User: The surface this nanobody covers on LolA, a lipoprotein carrier protein from Spirochaetaceae, is a patch of strands and neighboring loops. How does the starting design sit on it?

Target: MVKRLTAAWVCVLWVTGGLVGQEVLTAQQFFEQVAQRYAQIKDYVADITITTPQSVMRGTLFYKRPGKLRIDFSEPEDQVLVSTGEELLIYVPSERVVLQQSLSGSGLQLATGEGLALLRRNYSIAYLEGPGYVSLDPEELVAAGKGSPEPVVKLNLTWRSTRVGFRQIIMSVGQDGYMRRLKGVTVDYQEVTFDFVNIRVNQNLPDARFEYDSPPSANVYYNFLFNPES

Starting nanobody: QVQLVESGGGLVQAGGSLRLSCAASGRTSGIIAVGWFRQAPGKERDIVAAINLRSGSIYYADSVKGRFTISRDNAKNTVYLQMNSLKPEDTAVYYCNAFYREDGSDELADSWGQGTQVTVSS

The two are predicted to dock like this:
Amino acid sequence: MVKRLTAAWVCVLWVTGGLVGQEVLTAQQFFEQVAQRYAQIKDYVADITITTPQSVMRGTLFYKRPGKLRIDFSEPEDQVLVSTGEELLIYVPSERVVLQQSLSGSGLQLATGEGLALLRRNYSIAYLEGPGYVSLDPEELVAAGKGSPEPVVKLNLTWRSTRVGFRQIIMSVGQDGYMRRLKGVTVDYQEVTFDFVNIRVNQNLPDARFEYDSPPSANVYYNFLFNPES
Amino acid sequence: QVQLVESGGGLVQAGGSLRLSCAASGRTSGIIAVGWFRQAPGKERDIVAAINLRSGSIYYADSVKGRFTISRDNAKNTVYLQMNSLKPEDTAVYYCNAFYREDGSDELADSWGQGTQVTVSS
Repeated sequence: MVKRLTAAWVCVLWVTGGLVGQEVLTAQQFFEQVAQRYAQIKDYVADITITTPQSVMRGTLFYKRPGKLRIDFSEPEDQVLVSTGEELLIYVPSERVVLQQSLSGSGLQLATGEGLALLRRNYSIAYLEGPGYVSLDPEELVAAGKGSPEPVVKLNLTWRSTRVGFRQIIMSVGQDGYMRRLKGVTVDYQEVTFDFVNIRVNQNLPDARFEYDSPPSANVYYNFLFNPES
Repeated sequence: QVQLVESGGGLVQAGGSLRLSCAASGRTSGIIAVGWFRQAPGKERDIVAAINLRSGSIYYADSVKGRFTISRDNAKNTVYLQMNSLKPEDTAVYYCNAFYREDGSDELADSWGQGTQVTVSS
């Protein structure tokens, strides 16, 4: 009895100490590790899902440092998004148009080393559900087959200043140390969710992948979203 | 330019309900969206729920989904937050925010109410 109580006390200390062999990072320190990991990436490929209140879009995301982004959408089909760091080009086949927009104020670079630096400067960073791994989606959604149980650490990024693109971002980081999800609330309170799966880093992507020639039959509209000079 | 007045806060037992109101006045024609935030002692001011008045899109924080409902009455320039199944963790000062375009410019701004205390006793 006494020896078992002594062993139980030692086990309780070991369990309550929970930190033997691993440091408990502050949210800022954990974020810095993620940012350092992304700063080492020259390029990457991932499957991306973008969810808004109006739509779900799916595709393959290509990134190359600095600032080159491309998404080949499978849903909607044939839609292509390209950024070269200064401009955003979206082909919209259902409308037979190309949209050209200044990249300023887009959220697409948040999953990059430059984007993480912007987040650190402009957001207060805290753990959402503590420093441990938790299920990406709620258990009821997972049980219904509508969510992922993937273990993630969730960071809550809250707006430190005005005029940055999202008021709040929940960043979910997988066990591989890469972003699995960014869920953002825009300044006008629309929820946008970016899901990243099957990330493959440093694939030596050619610059030519980030070039897009619009079809000759497409109408091109410039500054469709906003005029950057106003 | 936009003034907001929250009301409806108070003390309630766990499991109870409250309805918060956010009445907007002043230059309300430029309001794009209205949000409810809360701030517990020692914590950041976090989004609870919001409605985009142009698109009709509604946002809920995961911690309140299924328990809280945001709605609007455009005739009264008022946004409501119905809070059901309240928990002690919901205890906070609740703030209303209006996101709007300033008259005569392309500038966007926020206006905040004074806040209303919600206390949920166990």

Model: Target Y189 lies against binder A33, F37, I47 and A50, and forms a hydrogen bond with binder N97. Nearby, binder F99 rests on target V187 and D188. Binder D62, E107 and D110 make salt bridges with target K183, R163 and R167, respectively. Numbering runs sequentially along each chain and follows no antibody scheme. All structures and outcomes here are computed, and none has been checked by experiment.

User: What does L108K in CDR3 do in the first round?

Model: It scores above the starting design and becomes the running best. Binder L108 has a backbone hydrogen bond to target R163, whereas the lysine makes no consistent contact in this model. The contacts do not explain the gain.

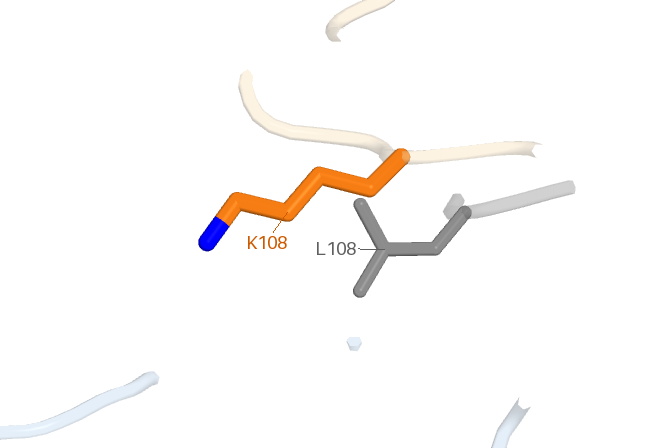
The L108K site, with no target residue near enough to draw; close-ups show old side chains in gray, new ones in orange and target residues in blue. The close-ups each come from a single predicted structure, whose polar contacts are dashed; the text goes by what most predictions agree on, which may be fewer bonds.

User: How does N97W, also in CDR3, compare?

Model: It scores below the running best and is dropped. The hydrogen bond to target Y189 disappears, and the nanobody adopts a different pose, with the tryptophan against target E140. The large ring probably cannot fit where the small amide sits.

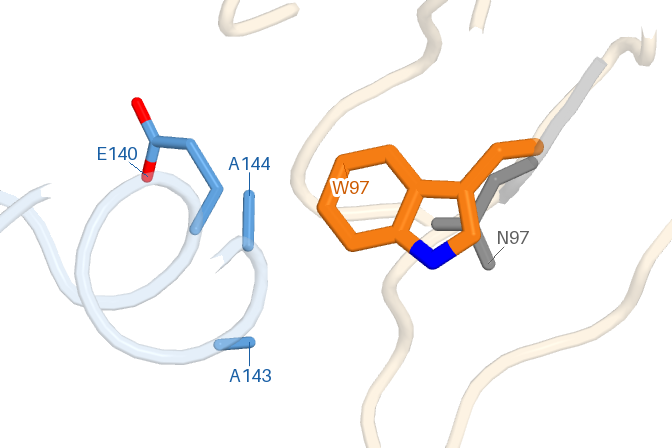
N97W near target E140, A143 and A144, with the old binder overlaid on the new pose.

User: What about N52P/N97L?

Model: The pair is predicted to destabilize the complex severely, so neither edit stays. Binder N52 in CDR2 normally hydrogen-bonds to both the backbone and side chain of target D188, and binder N97 to target Y189. Proline and leucine side chains cannot make those bonds, and no reliable pose emerges. Either edit, or both, could be responsible.

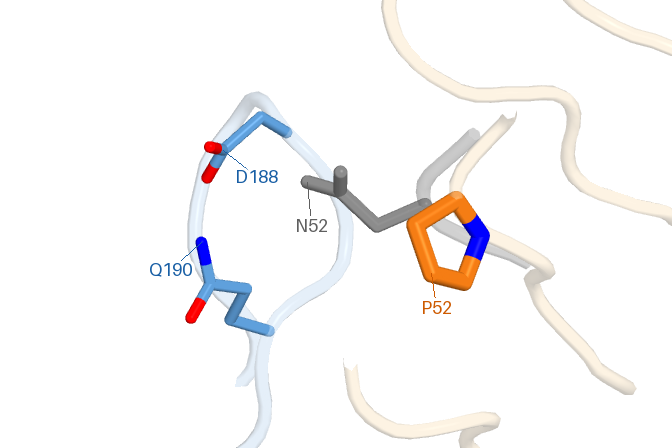
N52P beside target D188 and Q190, overlaid on the earlier pose.

User: And A50E in CDR2?

Model: This scores far below the running best and is discarded. The alanine's methyl group lies against target Y189, but with glutamate the model finds no dependable placement for the nanobody. A longer, charged side chain likely crowds the ring and is costly to bury.

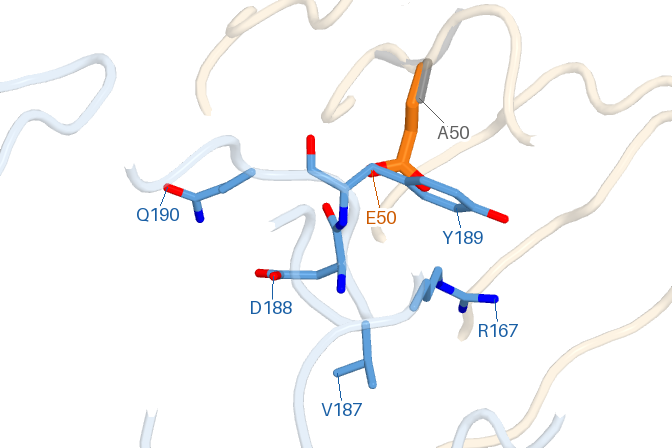
A50E with target R167 and V187 through Q190, overlaid on the earlier pose.

User: How does I32L/N97A fare?

Model: It falls far below the running best, which stays unchanged. Binder I32 in CDR1 only grazes target D188, while alanine at 97 cannot keep the hydrogen bond to target Y189. The pose becomes uncertain. Losing that bond is a plausible cause, though the leucine's effect is not separated out.

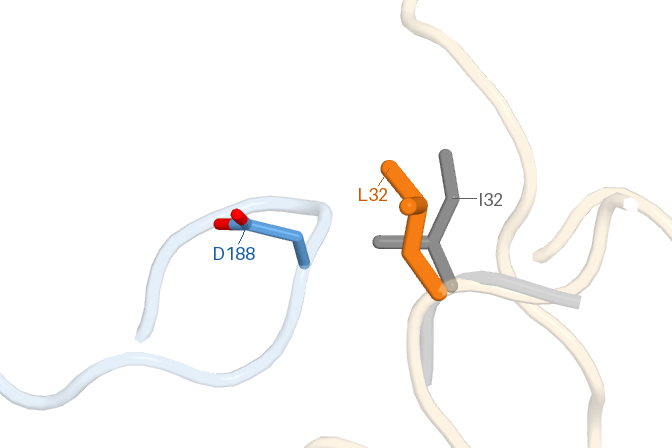
I32L next to target D188, overlaid on the earlier pose.

User: What happens with I32Y/A33K, both in CDR1?

Model: A large destabilization is predicted, and both are set aside. Binder I32 makes only glancing contact with target D188, but binder A33 sits directly against target D188 and Y189. The variant has no trustworthy pose. Lysine could in principle pair with the aspartate, yet two larger side chains may need more room than is available.

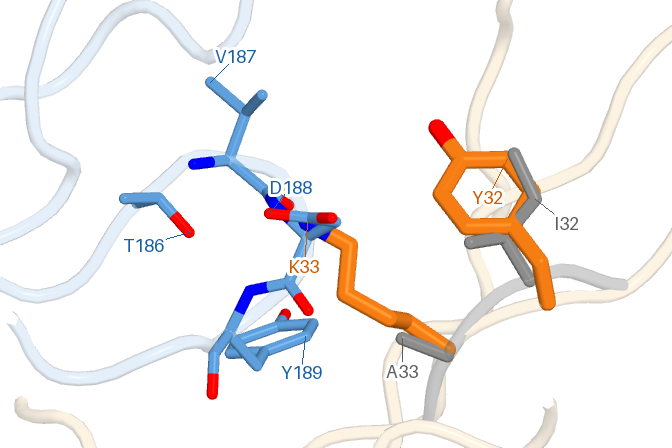
I32Y/A33K facing target T186 through Y189, overlaid on the earlier pose.

User: And A33D by itself?

Model: It also scores far below the running best and is not kept. The alanine's packing on target D188 and Y189 gives way to an unresolved binding mode. Aspartate adds bulk and a negative charge beside target D188, so crowding and repulsion are both plausible. A small, neutral residue seems to suit this spot.

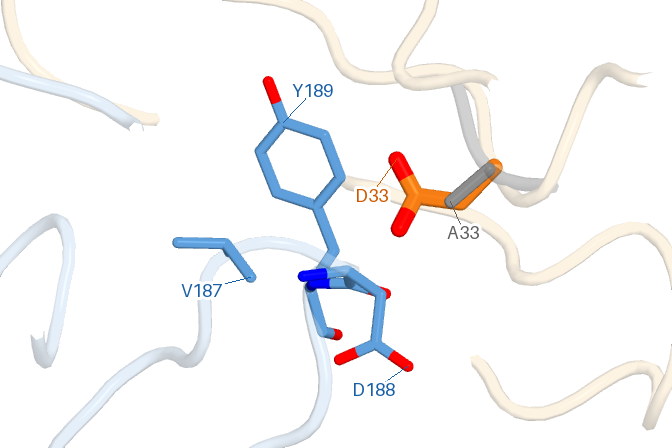
A33D near target V187, D188 and Y189, overlaid on the earlier pose.

User: Moving to CDR3, what does D110H do?

Model: It is predicted to destabilize the complex greatly, so the aspartate stays. Binder D110 forms a salt bridge with target R167. Histidine has no negative charge to offer the arginine, which may be why the nanobody can no longer be placed with confidence.

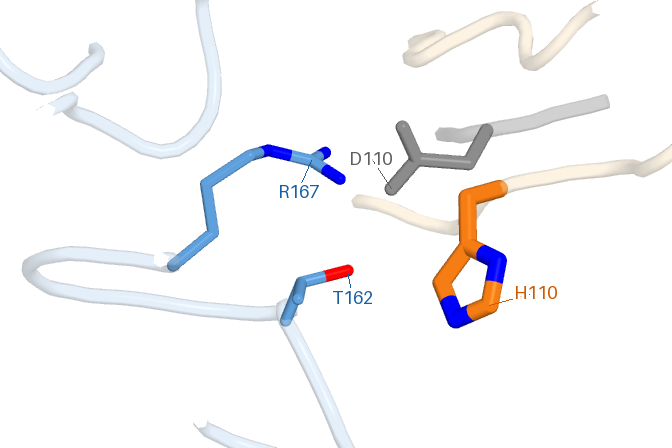
D110H with target T162 and R167.

User: Where does A50S/N97V land?

Model: It scores far below the running best, and neither edit is retained. Both original residues meet target Y189, binder A50 by packing and binder N97 by a hydrogen bond. Serine makes the first position polar, valine makes the second nonpolar, and no convincing pose remains. The environment of the tyrosine is probably upset, but the two effects cannot be told apart.

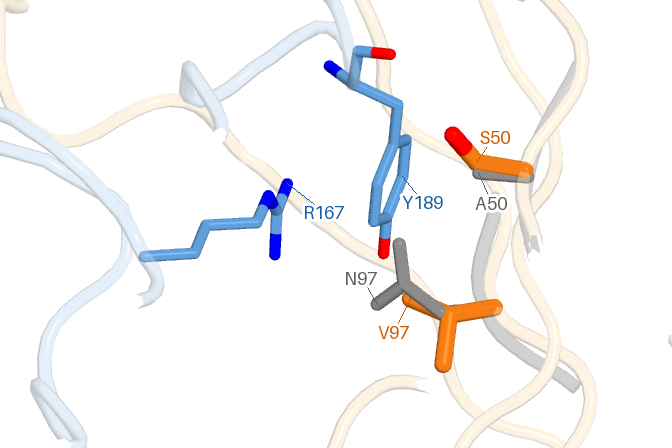
A50S/N97V around target Y189 and R167, overlaid on the earlier pose.

User: How about S57T/F99L, in CDR2 and CDR3?

Model: Together they are predicted to stabilize the complex, and both join L108K in the running best. Binder S57 touches target P53 and hydrogen-bonds to target Q54, whereas threonine keeps no lasting contact. Leucine at 99 packs against target V187 and D188, as phenylalanine does. Elsewhere, binder A33 loses its contact with target D188, and binder N52 loses its hydrogen bonds to that residue. The smaller leucine may fit more comfortably, but the contacts do not account for the gain, and neither edit can be credited alone.

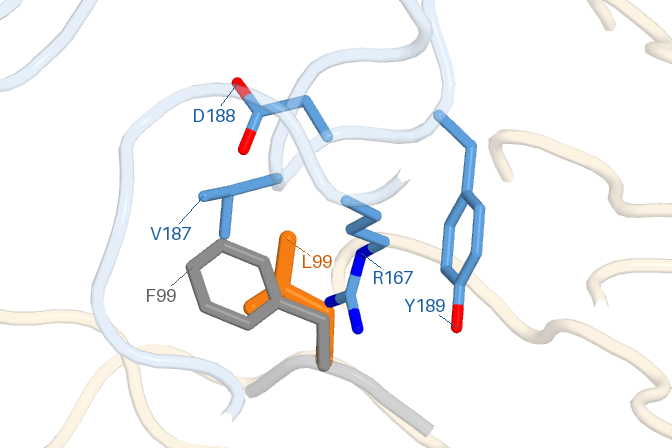
F99L beside target R167, V187, D188 and Y189.

User: What is the result of D110K?

Model: It scores far below the new running best and is rejected. The salt bridge partner of target R167 becomes a positive residue, and the predicted pose is unreliable. The two like charges would be expected to repel.

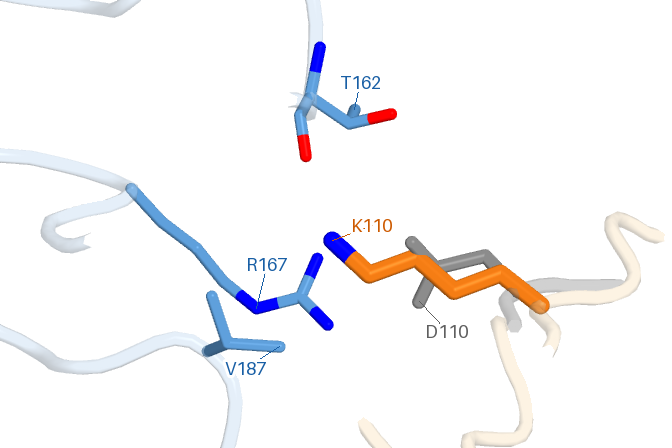
D110K near target T162, R167 and V187, overlaid on the earlier pose.

User: And G35I in CDR1?

Model: The predicted destabilization is large, so glycine stays. Binder G35 just brushes target Y189, and with isoleucine there is no credible pose. The glycine probably leaves space for the tyrosine that a branched side chain would fill, so a faint contact need not mean spare room.

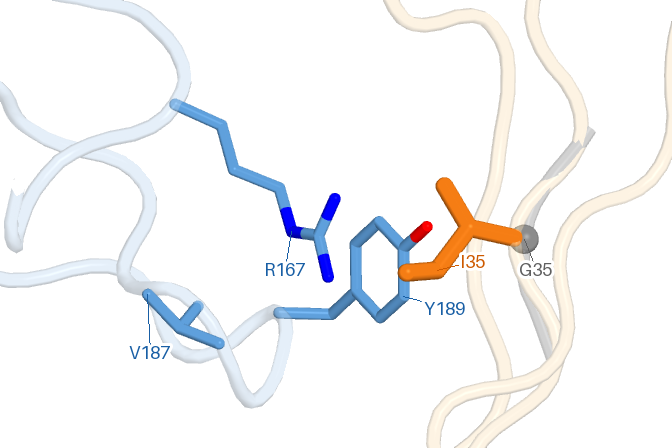
G35I with target R167, V187 and Y189, overlaid on the earlier pose.

User: How does D110F compare?

Model: It scores far below the running best and is left out. An aromatic ring can stack on arginine, but here the salt bridge to target R167 is removed and no well-defined pose results. Histidine, lysine and phenylalanine are all larger than aspartate and all lack its negative charge, so charge is the likely requirement, though size may matter too.

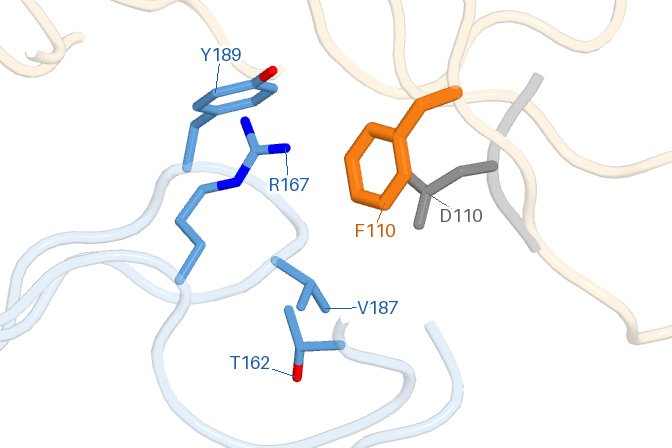
D110F among target T162, R167, V187 and Y189.

User: What does S55V/A109E do, in CDR2 and CDR3?

Model: This pair scores above the running best and is carried forward. Neither position contacts the target consistently, before or after. Elsewhere, binder N52 regains its hydrogen bond to the backbone of target D188, while binder K65 comes close to the like charge of target K183. A subtle shift in the loops could be involved, but the contacts give no direct explanation and do not single out either edit.

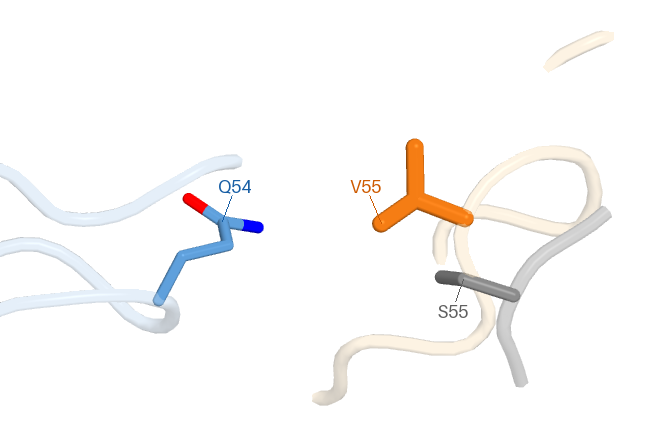
S55V near target Q54.

User: Which design comes out best overall?

Model: The one carrying S55V/S57T/F99L/L108K/A109E. It scores far above the start, although its predicted interface is only moderately confident. In this model, binder K108 forms a salt bridge with target D188, touches target S230 and hydrogen-bonds to its backbone, contacts not seen when the lysine first appears.

Final nanobody: QVQLVESGGGLVQAGGSLRLSCAASGRTSGIIAVGWFRQAPGKERDIVAAINLRVGTIYYADSVKGRFTISRDNAKNTVYLQMNSLKPEDTAVYYCNALYREDGSDEKEDSWGQGTQVTVSS

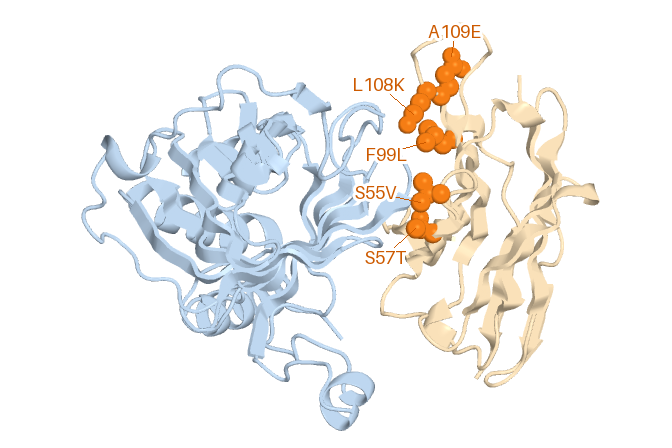
The whole final complex, with the target in pale blue, the binder in pale orange and side chains that differ from the start as orange spheres.

User: So what does this target want from a binder?

Model: The predictions favor a close fit around target Y189, with small, neutral residues at binder 33, 35 and 50 and asparagine at 97 to hydrogen-bond with it. They also favor aspartate at binder 110 opposite target R167. The best design uses leucine at 99 against target V187 and D188, with asparagine at 52 and lysine at 108 also engaging D188, though the edits at 99 and 52 are only tried in pairs.

The framework contributes too. Binder F37 and I47 pack on target Y189, binder E44 and D46 hydrogen-bond to target S124 and N156, and binder D62 pairs with target K183, while Y59 in CDR2 covers target V185 and E191. No round tests these positions.

The predictions argue against adding bulk or charge around target Y189, replacing the asparagine at binder 97, or removing the negative charge facing target R167.